The target is an FeS cluster biogenesis domain-containing protein from Bacillota: MIKLEISKEARDYILNNIDAITVESISMASCCGYSNEPVVFEYKPSAPEHYEEVIAGGIKVYVFKEGAVVAPGGARICLADNNSPFKWLNIEGLRYKDYFGGIPESD

The starting design is a 93-residue minibinder: NPNKSALELAREAKDSQELNQVIKAMIDDGLKDPDEAVEVVKVALEKVKDAKQKEKNQIVKLVDLVIDGLGGIGEHEYAQKVDDILEEFIAQQ

The site centers on the target's strands, around I26, V39, F41 and W88, with Y13 and N17 on a neighboring helix and F86 on a loop. The binder's helix 2 lies against target E24 to M28, helix 4 runs across the site, and helix 5 meets target P85 and F86. All structures and outcomes here are computational estimates, and none has been measured. Each variant is built on the parent, the best design so far, and compared with it.

What does K56A do to a helix 4 lysine that rests on target F86? The modelled interaction is about the same, so the parent stays. Alanine still reaches F86, which suggests that this contact needs neither lysine's length nor its charge.

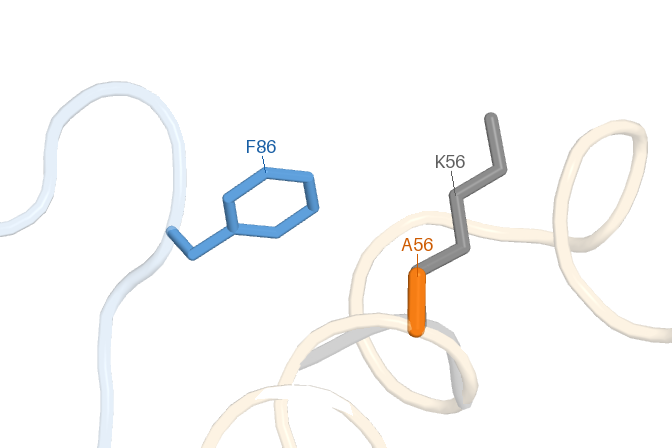
K56A beside target F86, with the old side chain gray, the new one orange and target residues blue. In every panel, a dashed line is a polar contact in that particular model; the text counts only contacts that most of the models share.

How about G30W+K61G+D64M+I90R? Binder K61 hydrogen-bonds to the target backbone at V40 and L89 and lies against W88. G30 and D64 graze target A29 and W88, respectively, and I90 touches target P85 and F86. This variant is predicted to bind more weakly. W30 gains contacts with target S27, A29 and Y34, and M64 with W88, but R90 keeps only F86 and G61 has no steady partner. Losing the lysine, or putting flexible glycine in a helix, may outweigh the gains.

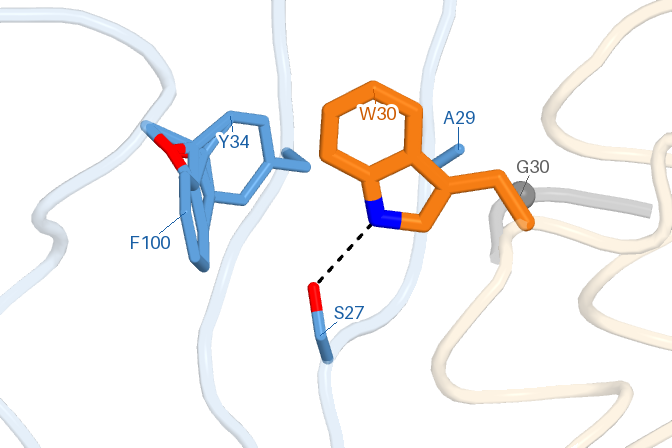
G30W with target S27, A29, Y34 and F100.

What happens with K56R+L65P+G69S+G72P, all in helix 4? K56 touches target F86, L65 touches V39, G69 skims M28 and A29, and G72 shares a backbone hydrogen bond with C31. The modelled interaction gets much weaker. S69 bonds to the backbone of target A29, but the prolines give up V39 and C31 for M28 and S30. Proline has no backbone NH to donate and may distort this central helix.

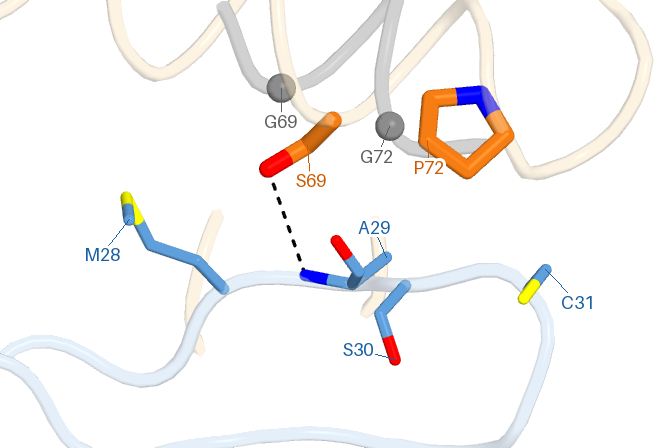
G72P and G69S along target M28 to C31.

Does I90V matter, shortening a helix 5 side chain that touches target P85 and F86? Predicted affinity hardly moves. Valine keeps F86 and lets go of P85, so the latter contact seems dispensable.

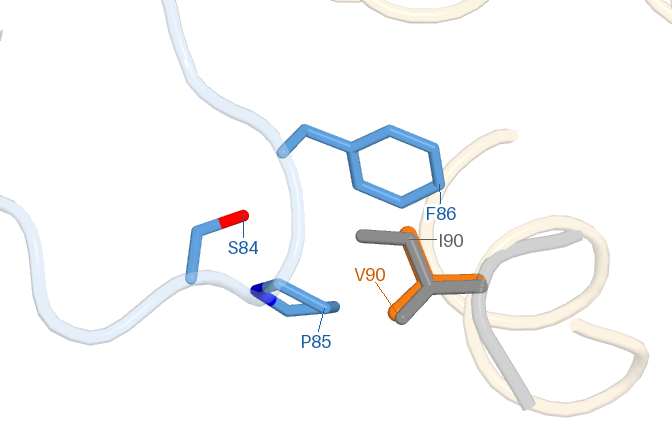
I90V near target S84, P85 and F86.

What comes of E18D+I27L+Q58M+I73M? E18 has no steady partner, I27 touches target I26 and M28, Q58 lies against F41 and hydrogen-bonds to E42, and I73 meets A29 and S30. The variant is expected to bind about as well as the parent. L27 keeps its partners, M58 retains target F41 but loses E42, and M73 retains A29. Preserved nonpolar packing may be enough here.

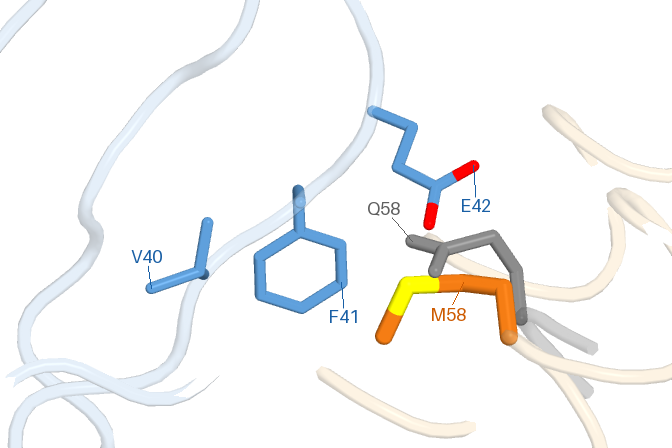
Q58M with target V40, F41 and E42.

And D28P, at a helix 2 aspartate that touches target I26 and hydrogen-bonds to the backbone of S27? The modelled interaction is essentially unchanged. Proline only brushes target S27 and Y34, while binder K24 gains a hydrogen bond to target Y43, possibly offsetting the loss.

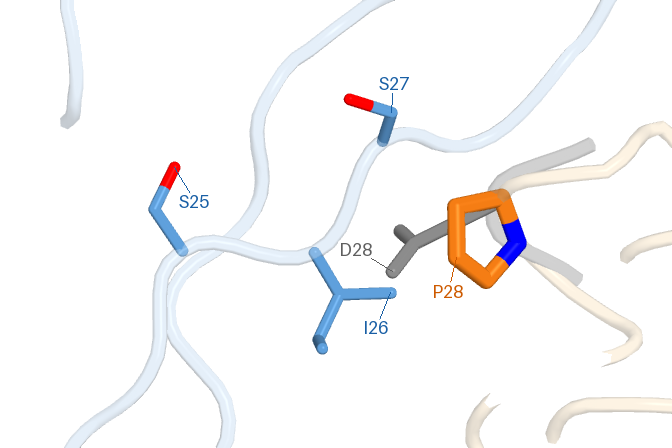
D28P beside target S25, I26 and S27.

How does Q21W+K54L+N57M+V60I fare? Q21 grazes target Y43, K54 touches I18 and bonds to the backbone of N17, N57 hydrogen-bonds to Y13 and the backbone of K87, and V60 sits on F86 and W88. Predicted binding is far weaker, and the binder cannot be placed reliably. Replacing polar side chains with greasy ones plausibly removes bonds that position helix 4, though no single edit can be blamed.

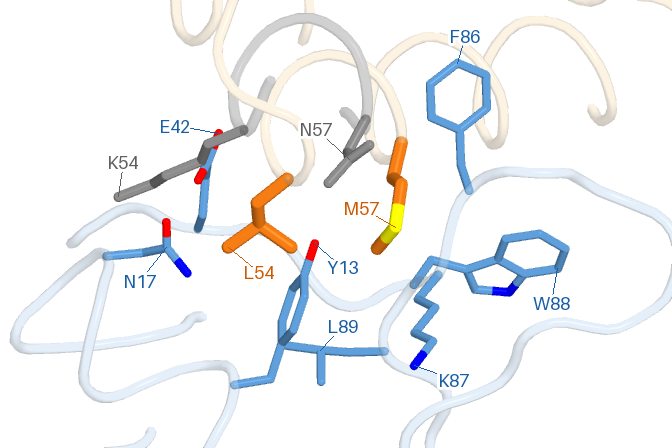
N57M and K54L, with target residues including Y13, N17 and K87.

What if D28L puts leucine in place of the aspartate that meets target I26 and S27? This is expected to reduce affinity. Leucine touches both but cannot make the hydrogen bond, and binder K24 trades its contact with target E24 for a bond to Y43. Since proline loses the S27 bond without penalty, leucine's nonpolar bulk is the likelier problem.

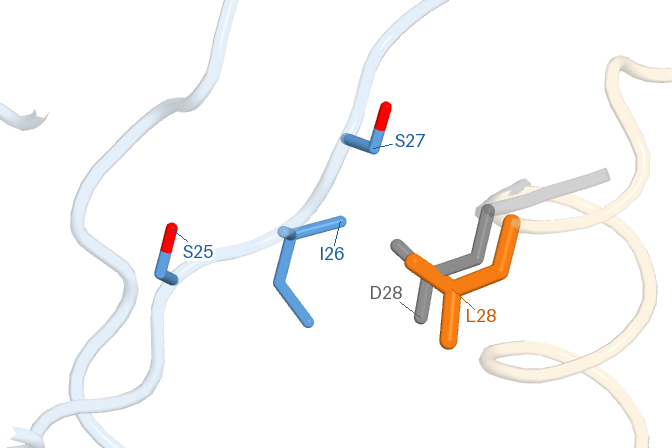
D28L beside target S25, I26 and S27.

What do the aromatic rings of I27W+G30Y+K56W+G72Y bring? I27 rests on target I26 and M28, G30 skims A29, K56 touches F86, and G72 bonds to the backbone of C31. The modelled interaction becomes far weaker, with no dependable arrangement of the complex. Large rings, especially in place of glycine, may need more room than the interface offers.

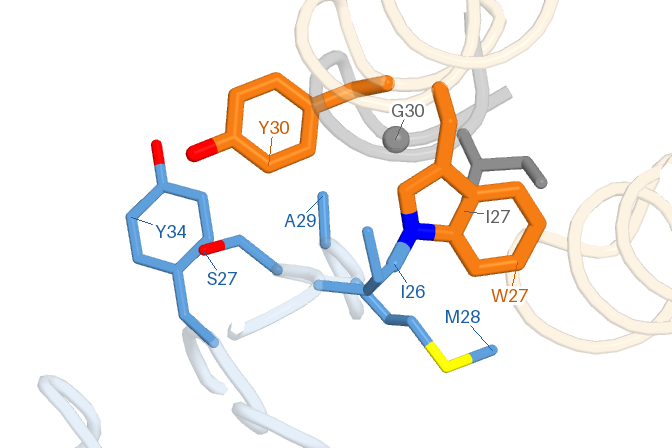
I27W and G30Y with target I26 to A29 and Y34.

Where does Q21R+Q58I+I73E+I90A lead? Q21 brushes target Y43, Q58 engages F41 and E42, I73 touches A29 and S30, and I90 meets P85 and F86. The variant is predicted to bind more weakly. E73 gains a hydrogen bond to target Y34, but I58 loses F41 and the bonds to E42, and binder G72 loses its bond to C31. The cost may be spread over several edits.

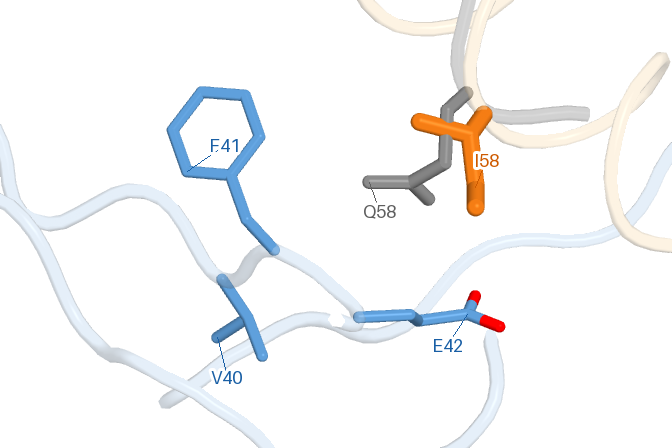
Q58I with target V40, F41 and E42.

What about K61Q, at the lysine that lies on target W88 and bonds to the backbone of V40 and L89? The modelled interaction gets stronger, and this variant becomes the parent. Glutamine keeps W88 but loses those hydrogen bonds, so the contacts do not explain the gain.

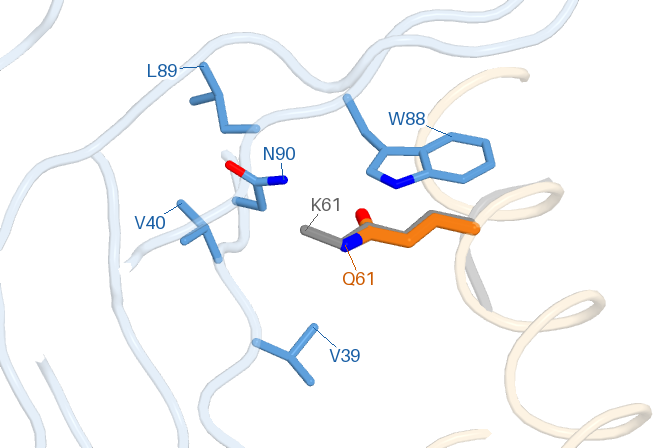
K61Q among target V39, V40, W88, L89 and N90.

Does K24R change things, where the parent's helix 2 lysine lies across target E24, I26 and F41? Expected affinity stays level, and the edit is not kept. Arginine holds F41 and hydrogen-bonds to target Y43 while leaving E24 and I26, apparently an even trade.

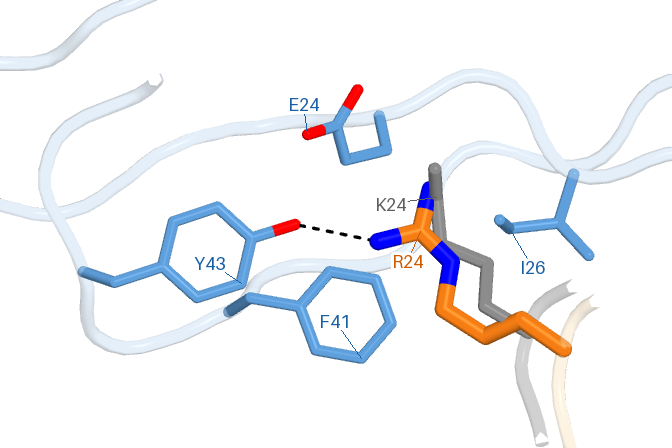
K24R with target E24, I26, F41 and Y43.

What follows from K54H, at a helix 4 lysine that in this parent only grazes target N17 and E42? The variant is predicted to bind much more tightly and becomes the parent. Histidine settles against target Y13 and N17 and hydrogen-bonds to E42. Binder N20 and Q21 also pick up target F41 and Y43, respectively. A compact polar ring can pack and hydrogen-bond at once, which probably suits this spot better than a flexible lysine.

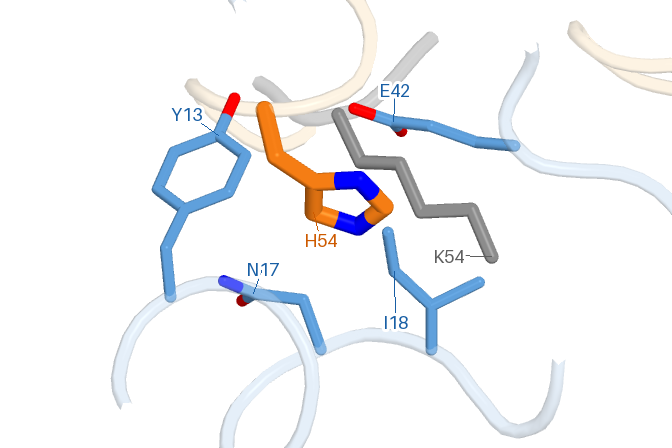
K54H with target Y13, N17, I18 and E42.

How does helix 4 respond to Q58M+V60A+Q61K+L65R? Q58 touches target F41 and bonds to the backbone of V40 and E42, V60 rests on F86, Q61 on W88, and L65 on M28 and V39. The set is expected to enhance affinity, and all of it is carried forward. R65 forms a salt bridge with target E37, the restored K61 regains its bonds to V40 and L89, M58 lies against F41 and E42, and A60 keeps F86. Binder D64 and L86 now reach target W88 and F86, respectively. The charge pair is an appealing explanation, but no variant isolates it.

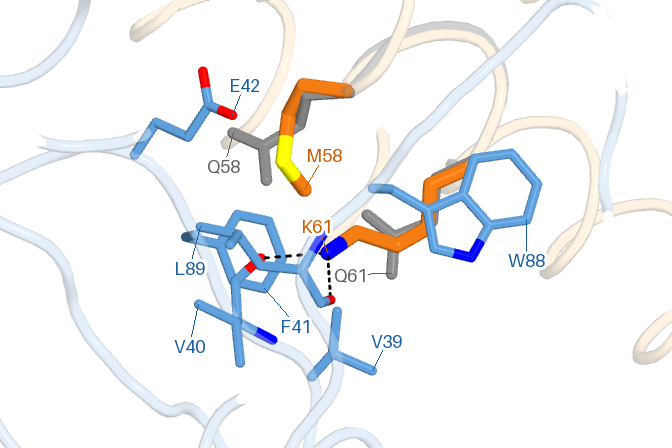
Q58M and Q61K with target V39 to E42, W88 and L89.

What does reversing a charge with D68K do, at a helix 4 position that just skims target M28? The modelled interaction holds steady, and the parent stays. Lysine likewise only skims M28, so the position seems too peripheral for charge to matter.

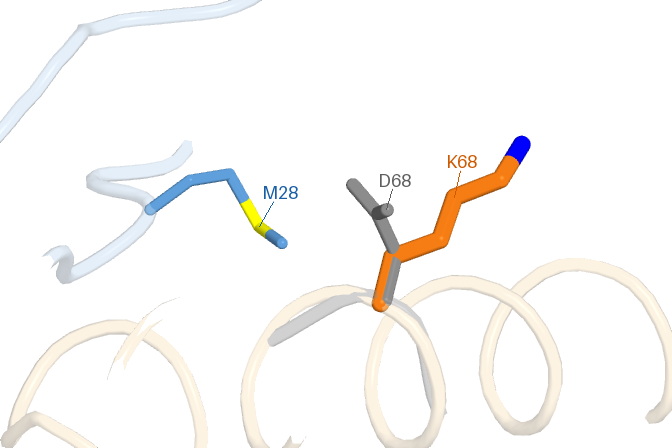
D68K near target M28.

How about A60Y, at the alanine against target F86? Predicted binding weakens. Tyrosine still touches F86, but binder L86 and F89 lose it, and D64 loses target W88. The larger ring seems to crowd out its neighbors.

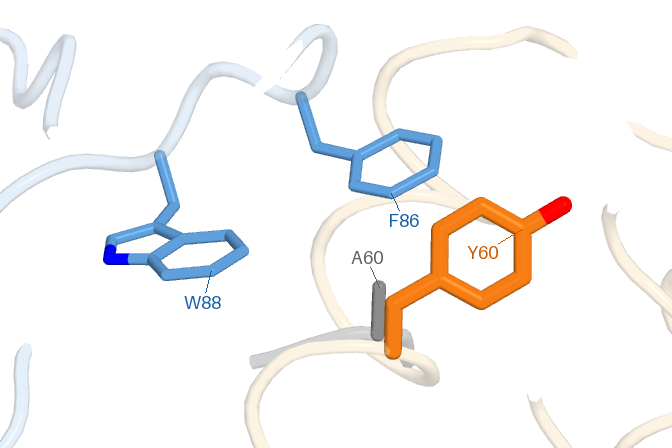
A60Y with target F86 and W88.

What results from D28T+N57W+I73Q+L86Y? D28 bonds to target S27 and N57 to Y13 and K87, while I73 touches A29 and L86 touches F86. The variant is predicted to bind far more weakly, and its placement is too uncertain to read contacts from. Tryptophan in asparagine's small polar niche is one suspect among these edits.

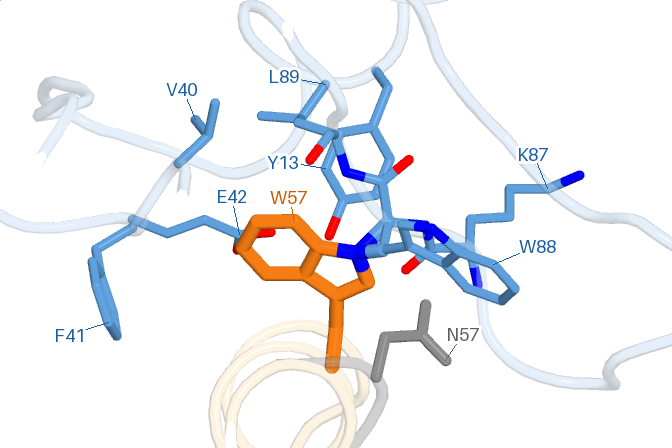
N57W, with target residues including Y13, K87 and W88.

What does N57Q do, lengthening the asparagine that touches target F86 and hydrogen-bonds to Y13 and the backbone of K87? The modelled interaction gets weaker. Glutamine keeps F86 and K87 but loses the Y13 bond, and binder D64 and L86 lose target W88 and F86. With the amide unchanged, reach is probably what matters.

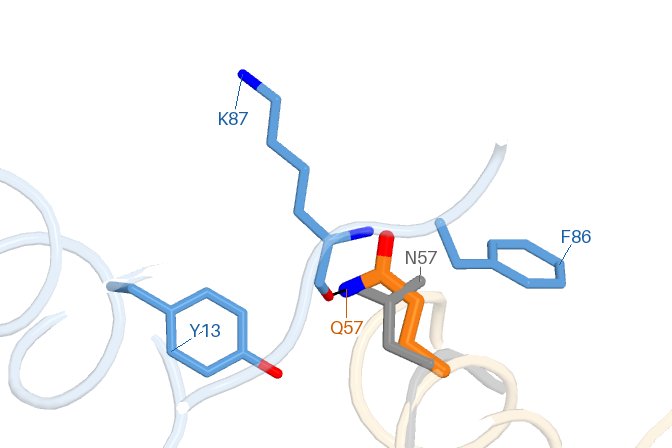
N57Q with target Y13, F86 and K87.

And what of D28F, at the aspartate bonded to the backbone of target S27? It is expected to reduce affinity sharply. Phenylalanine touches S27 without bonding, and although binder I27 gains target M28, binder N20, Q21 and K24 lose target F41, Y43 and E24, respectively. As with leucine, bulk here may push helix 2 out of position.

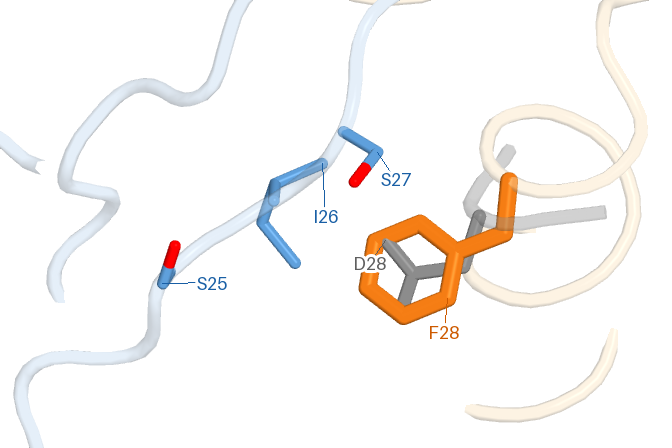
D28F beside target S25, I26 and S27.

The best design overall carries K54H+Q58M+V60A+L65R, with lysine back at position 61. Its interface is modelled with confidence, and it is predicted to bind much more tightly than the start: NPNKSALELAREAKDSQELNQVIKAMIDDGLKDPDEAVEVVKVALEKVKDAKQHEKNMIAKLVDRVIDGLGGIGEHEYAQKVDDILEEFIAQQ

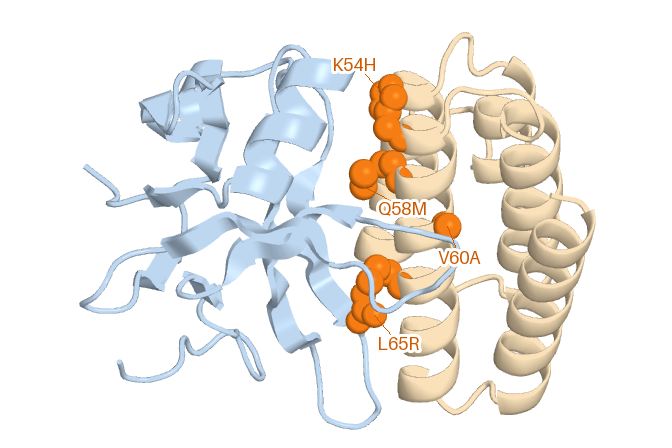
The final complex, with the target pale blue, the binder pale orange and side chains that differ from the start as orange spheres.

For this target, the predictions favor a binder anchored through helix 4. The clearest preferences are histidine at 54, against target Y13, N17 and E42, and asparagine at 57, bridging target Y13 and the backbone of K87. Methionine at 58 on target F41, lysine at 61 on W88 and arginine at 65 opposite E37 do well as a group, though glutamine also serves at 58 and 61. A small side chain at 60 appears to leave room for helix 5 to close around target F86.

On helix 2, the favored designs keep nonpolar packing from position 27 onto target I26, and a compact residue such as aspartate at 28. The predictions argue against bulky nonpolar side chains at 28, tyrosine at 60 and longer residues at 57. Less directly, from combined edits, they also warn against prolines in helix 4 and large rings in place of interface glycines.